Biochemist: What is the target?

Structural biologist: A Bet v I/major latex protein domain from a flowering plant. The site combines a long helix near its C-terminus with neighbouring surface and loops.

Biochemist: The target sequence is MGSSTFTEERSSPVPAGKLFKALVLDSDNLLPKIMPQAFKSVETIEGDGGPGTIKKMNFTEGTEFKNLKNRIDALDKERMTYAHTIIEGGALQDKAESISYEVKFEATADGGCKVTNVSKYNLKSGAKIGEEQLKEAKAKSIAIFKAVEAYLLANPAAYV

The starting binder, a minibinder with two helices, is MSEKKESSEEKEEFEKRAELAMKSVEEAFEIYLEQFEREFERRLRNGEVSREEFERLLERYLKGFEERFRMIEKAAEKAMKQ

Modelled complex:
Amino acid sequence: MGSSTFTEERSSPVPAGKLFKALVLDSDNLLPKIMPQAFKSVETIEGDGGPGTIKKMNFTEGTEFKNLKNRIDALDKERMTYAHTIIEGGALQDKAESISYEVKFEATADGGCKVTNVSKYNLKSGAKIGEEQLKEAKAKSIAIFKAVEAYLLANPAAYV
Amino acid sequence: MSEKKESSEEKEEFEKRAELAMKSVEEAFEIYLEQFEREFERRLRNGEVSREEFERLLERYLKGFEERFRMIEKAAEKAMKQ
């Protein structure tokens, strides 16, 4: 059994409530709309949106992965925290049993948001996460964040 | 006079927000285009895809970028008219 844990922080001038609604609560609808070159659709496989819900994300043709399954572990709208786990597909490949994430959105004094993400790779026996794989995962995370940020900046009435 | 000053300040804030949105969408698109090109080159090298399919997929990515950029422009134009 092995694991690797990584912490990342990002800031945005977009208010935390809007970012949380866009990136967490409504991402199933938003991502295919604003990033159709990467996200095709999201399906709920099991559950009603609370803890234990399993969603299947289908990626657009020509991208690196075909799909993944994501499980909601915890969701707290008042604290703006979200925990979820990739349990199948995507970046798991042959190296990880699962990848879990704990995400927190915090309002900043200037009216924006600080987003903290802690990711934990539950590695298969003898597996290691390569530096290139981590760089690619970080880049994808940044791109999603920037696309959502751009949408919210251009549409100030969204997720009021 | 405060009505004109408020309108000018609102216009400046909107323009700044629109500029940030355009930069953010360009960054997001450039990141995904780079990853798309890297994945395609790998598949082409391995004989998994043709150059015709690459050109088709690239055209789709470029259209996606133009659509996103145009959406921001339309939002800016609408706000300027209000």

Structural biologist: None of these binders has been made or assayed, so structures and binding effects alike are predictions.

Biochemist: Binder Ala28, in the first helix, rests on target Ala143 and Ala147. Would Ala28 to Val be a gain or a loss?

Structural biologist: A predicted gain, and this mutant becomes the current lead. Valine keeps those contacts and adds target Lys146, probably filling space left by the small alanines.

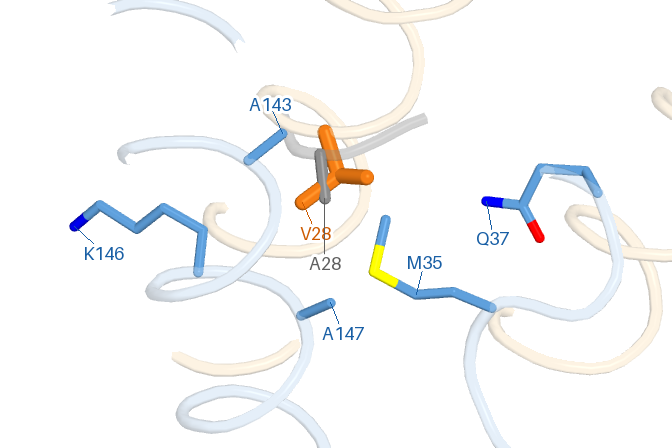
Ala28 to Val near target Ala143, Lys146 and Ala147, with the old side chain gray, the new one orange and target residues blue. The close-ups each come from a single predicted structure, whose polar contacts are dashed; only those that persist from model to model count as bonds in the text.

Biochemist: Binder Ile31 sits against target Ala139, Ile142 and Ala143, and binder Phe65 against target Gln37. How would Ile31 to Leu with Phe65 to Tyr change the interaction?

Structural biologist: It is predicted to weaken it greatly, so both are dropped. No reliable bound arrangement emerges, leaving no contacts to say which substitution is responsible.

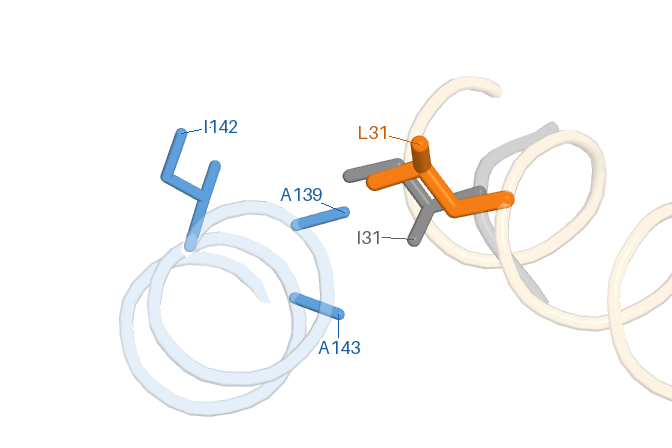
Ile31 to Leu, with target Ala139, Ile142 and Ala143.

Biochemist: Binder Arg43 touches target Gly62 and hydrogen-bonds to the backbone of Thr63. Is Arg43 to Lys bad news?

Structural biologist: Yes, very bad in the prediction, and it is discarded. The binder cannot be placed with confidence. Lysine keeps the charge, so arginine's reach and hydrogen-bonding geometry may be what this loop needs.

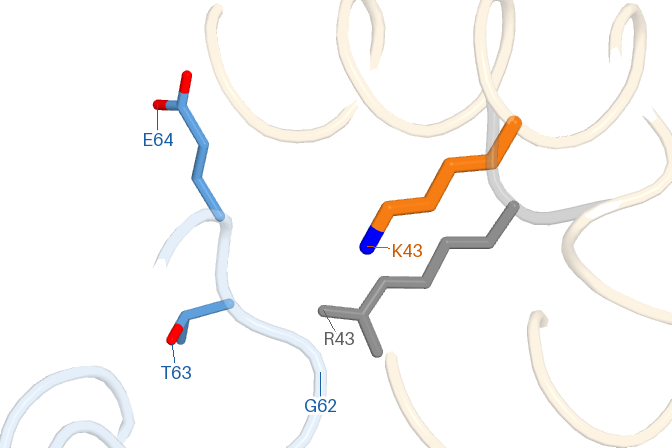
Arg43 to Lys beside target Gly62, Thr63 and Glu64.

Biochemist: Binder Gln35 lies against target Lys140. Would I regret ordering Gln35 to Leu?

Structural biologist: No, predicted binding improves, and it joins the current lead. Leucine contacts target Glu136 as well as Lys140. Both are charged, but their carbon stems can plausibly support a nonpolar neighbour.

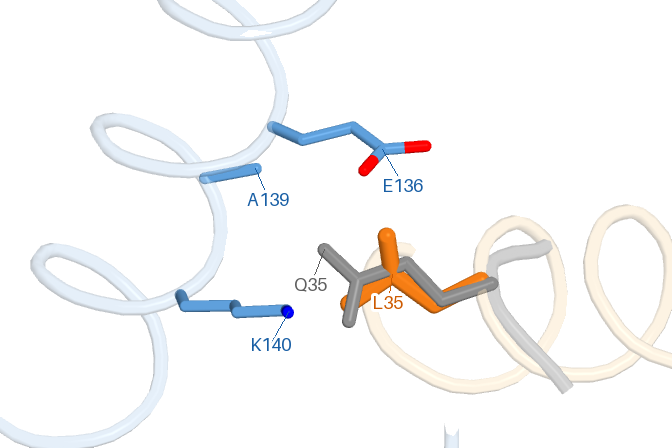
Gln35 to Leu near target Glu136, Ala139 and Lys140.

Biochemist: Binder Val25 just grazes target Ala150. Does Val25 to Leu favour binding or disfavour it?

Structural biologist: Favours it, by the prediction, so it is kept. Leucine also only grazes that alanine, so contacts don't explain the gain. Its greater helix preference might steady the binder.

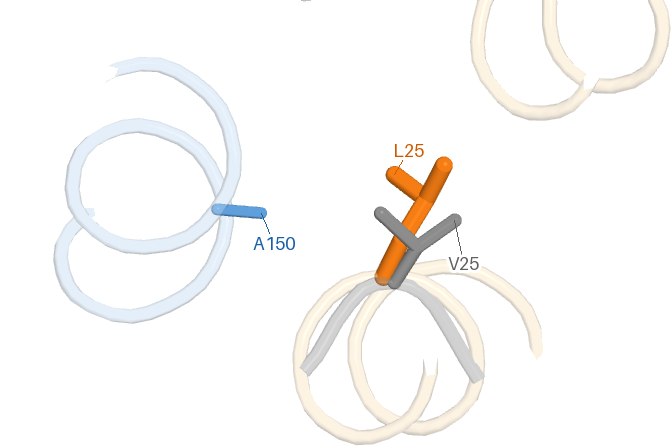
Val25 to Leu opposite target Ala150.

Biochemist: Binder Ile31 still meets target Ala139, Ile142 and Ala143. Is Ile31 to Leu alone a gain or a loss?

Structural biologist: A predicted loss, so isoleucine stays. Leucine touches the same residues, but its different branching may fit them less snugly.

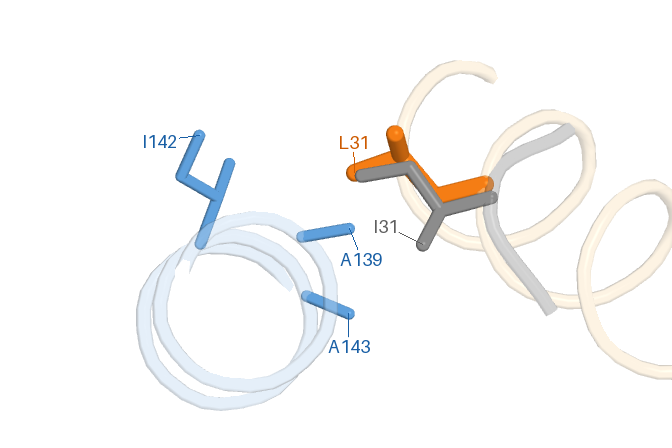
Ile31 to Leu against target Ala139, Ile142 and Ala143.

Biochemist: Binder Leu25 and Ile72 lightly touch target Ala150 and Ala154, respectively. What would Leu25 to Ala with Ile72 to Ala do to the interaction?

Structural biologist: Weaken it sharply in the model, and neither is kept. Both light contacts persist. Lost bulk may loosen packing between the binder's helices, though I can't divide the blame.

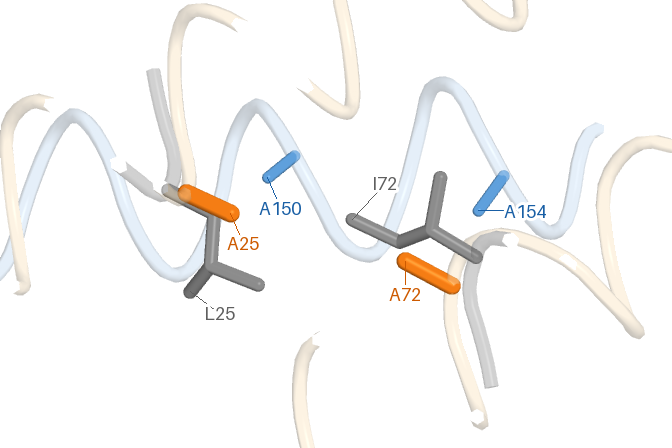
Leu25 to Ala and Ile72 to Ala, with target Ala150 and Ala154.

Biochemist: Binder Gly64, in the second helix, has no consistent target contact. Is Gly64 to Ala bad news?

Structural biologist: No, the prediction is good news, and it enters the current lead. Alanine brushes target Pro36 and Gln37, and probably stiffens the helix too.

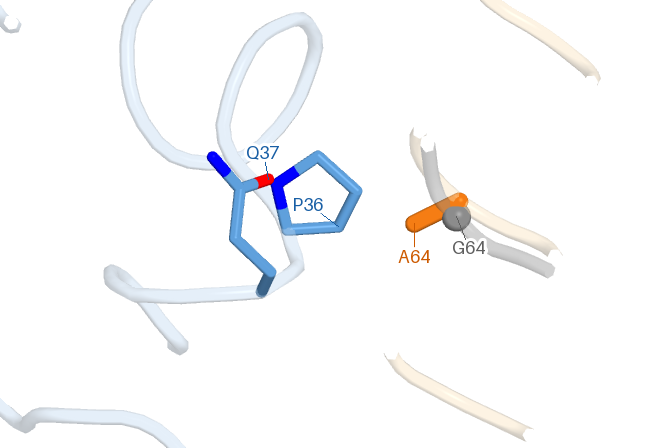
Gly64 to Ala near target Pro36 and Gln37.

Biochemist: Binder Tyr61 leans on target Gln37, while binder Ile72 skims target Ala154. Would I regret Tyr61 to Phe with Ile72 to Thr?

Structural biologist: No, computed binding improves, and both carry forward. Each keeps its contact. Binder Ala75 and Ala79 now meet target Ala154 and Pro156, respectively, while binder Arg17 leaves that proline. The binder may settle differently, but neither substitution can be credited alone.

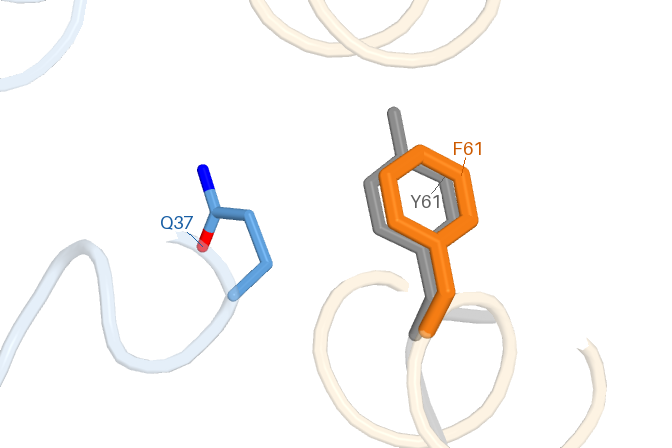
Tyr61 to Phe beside target Gln37.

Biochemist: Binder Arg38 forms salt bridges with target Glu132 and Glu136, and binder Ile31 covers target Ala139, Ile142 and Ala143. Does Ile31 to Leu with Arg38 to Lys favour binding?

Structural biologist: The model disfavours it, so the current lead stands. Lysine keeps the bridges, but leucine loses target Ala139, and binder Tyr32 leaves target Gln37. Leucine already hurt by itself and could account for this.

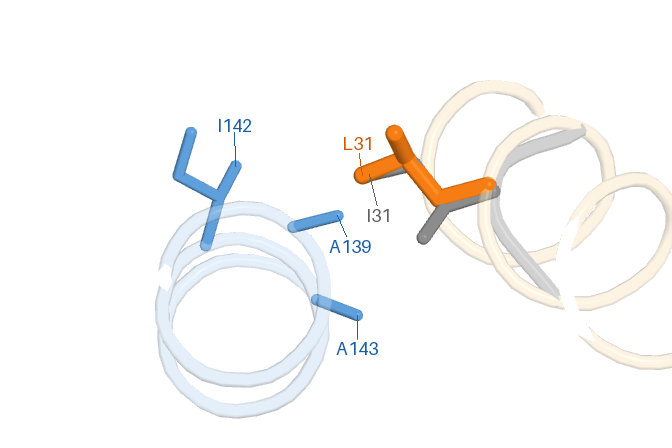
Ile31 to Leu, shown with target Ala139, Ile142 and Ala143.

Biochemist: Binder Ser24 touches target Lys146 and hydrogen-bonds to Glu149. Gain or loss for Ser24 to Ala?

Structural biologist: Neither, as predicted, so serine stays. Alanine gives up the hydrogen bond but contacts target Lys146 and Ala150, and binder Arg17 gains a hydrogen bond to the backbone of target Leu153. These changes may offset one another.

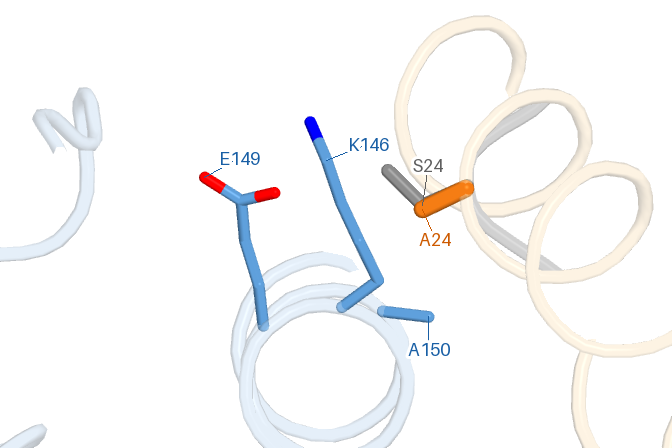
Ser24 to Ala among target Lys146, Glu149 and Ala150.

Biochemist: Binder Tyr32 nestles against target Met35, Gln37, Ala38 and Ala143, and binder Phe61 against that same glutamine. How would Tyr32 to Arg with Phe61 to Asn affect the interaction?

Structural biologist: It is expected to weaken it severely, and both rings stay. Arginine loses target Ala143 and only brushes the rest, asparagine hardly reaches target Gln37, and binder Leu57 leaves target Gly62. Flexible or small polar groups probably pack poorly here, though the substitutions aren't separated.

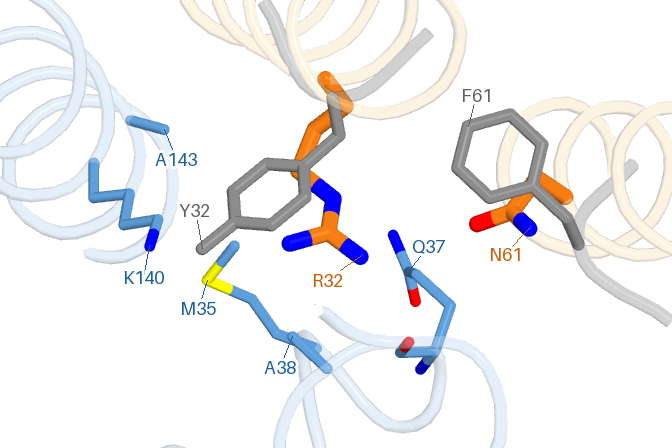
Tyr32 to Arg and Phe61 to Asn around target Met35, Gln37, Ala38 and Ala143.

Biochemist: Binder Arg60 makes a salt bridge with target Glu61. Is Arg60 to Lys bad news?

Structural biologist: Neither good nor bad in the prediction, so arginine remains. Lysine keeps the bridge, and binder Leu20 picks up target Pro13. Either positive side chain seems to serve.

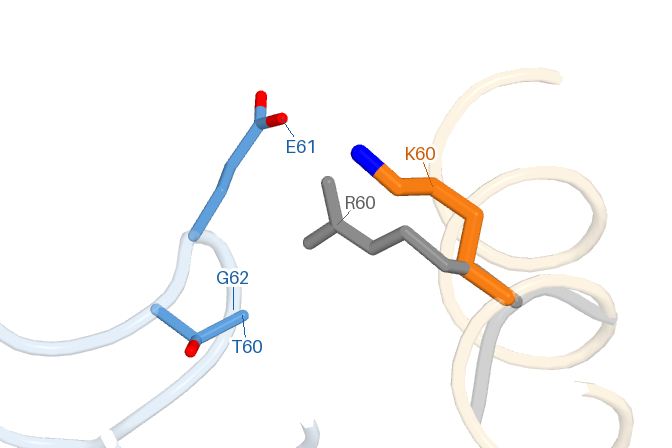
Arg60 to Lys near target Thr60, Glu61 and Gly62.

Biochemist: Binder Glu39 lies along target Thr63 and Glu64. Would I regret ordering Glu39 to Gly?

Structural biologist: Probably; predicted binding gets worse, and it is left out. Glycine makes no lasting contact, and binder Tyr32 loses target Gln37. Binder Arg43 shifts its backbone hydrogen bond from target Thr63 to Gly62. New contacts, including a salt bridge from binder Arg42 to target Glu64, apparently don't make up for lost packing and a more flexible helix.

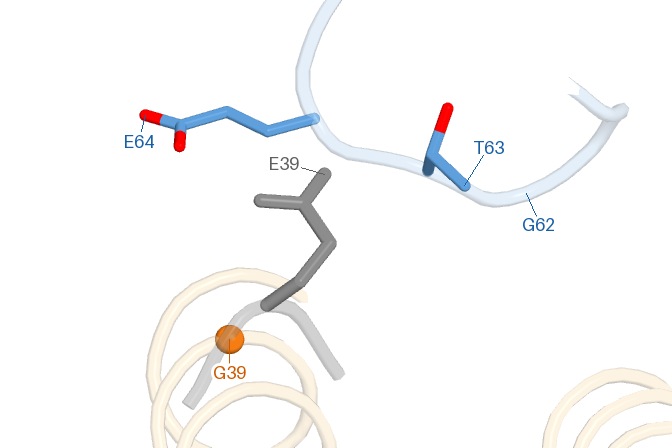
Glu39 to Gly beside target Gly62, Thr63 and Glu64.

Biochemist: Binder Glu27 rests on target Lys146 and forms a salt bridge with it. Does Glu27 to Gln favour binding or disfavour it?

Structural biologist: Neither, the model suggests, so glutamate stays. Glutamine only skims the lysine, while binder Leu20 gains target Pro13. The bridge may add little because water competes for both charges.

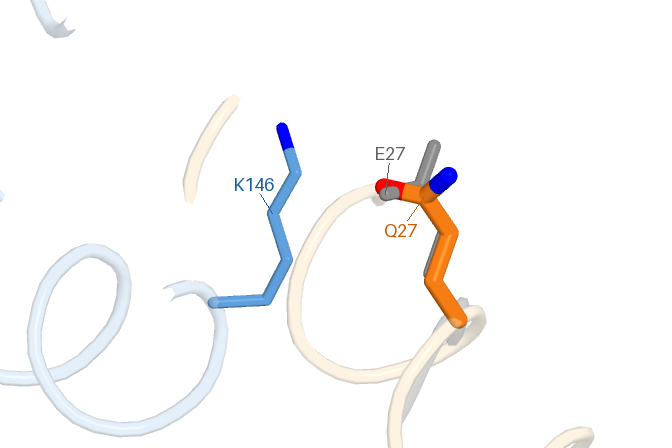
Glu27 to Gln next to target Lys146.

Biochemist: In the current lead, binder Leu25 packs against target Ala150. Is Leu25 to Thr a gain or a loss?

Structural biologist: A predicted loss, so leucine is retained. Threonine hardly touches the alanine. Leucine has also beaten valine, and alanine featured in a much weaker mutant, suggesting that this position benefits from a larger nonpolar side chain.

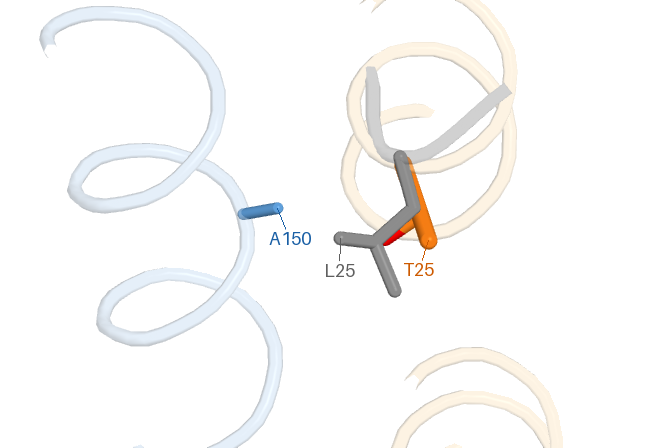
Leu25 to Thr facing target Ala150.

Biochemist: Which design is best overall?

Structural biologist: The one combining Val25 to Leu, Ala28 to Val, Gln35 to Leu, Tyr61 to Phe, Gly64 to Ala and Ile72 to Thr. It is predicted to bind far better than the start, with a confidently modelled interface.

Its sequence is MSEKKESSEEKEEFEKRAELAMKSLEEVFEIYLELFEREFERRLRNGEVSREEFERLLERFLKAFEERFRMTEKAAEKAMKQ

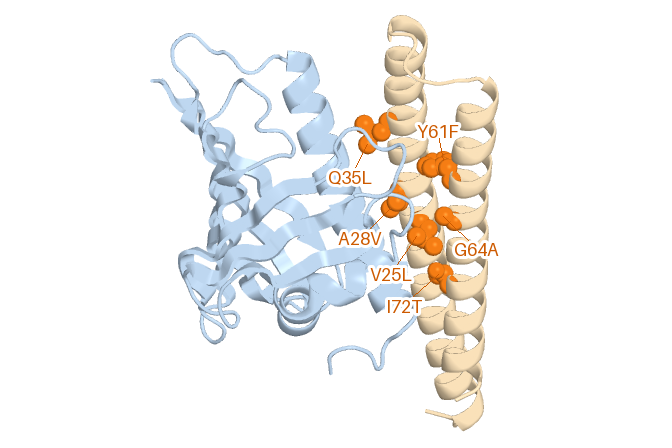
The whole final complex, with the target pale blue, the binder pale orange and side chains that differ from the start as orange spheres.

Biochemist: So what does this target want from a binder?

Structural biologist: The predictions favour a nonpolar stripe along the target's long helix, from Glu136 to Ala150, supplied by binder Leu25, Val28, Ile31 and Leu35. They favour aromatic rings at binder positions 32 and 61 near target Gln37, though those were only removed together, and alanine over glycine at binder position 64. At the target's Gly62 to Glu64 loop, they favour keeping binder Arg43 and Glu39.

Elsewhere the models are more tolerant: binder position 60 takes arginine or lysine, and the polar bonds from binder Ser24 and Glu27 each seem dispensable. They argue against glycine at binder position 39, smaller side chains at 25, and two seemingly conservative substitutions, Ile31 to Leu and Arg43 to Lys.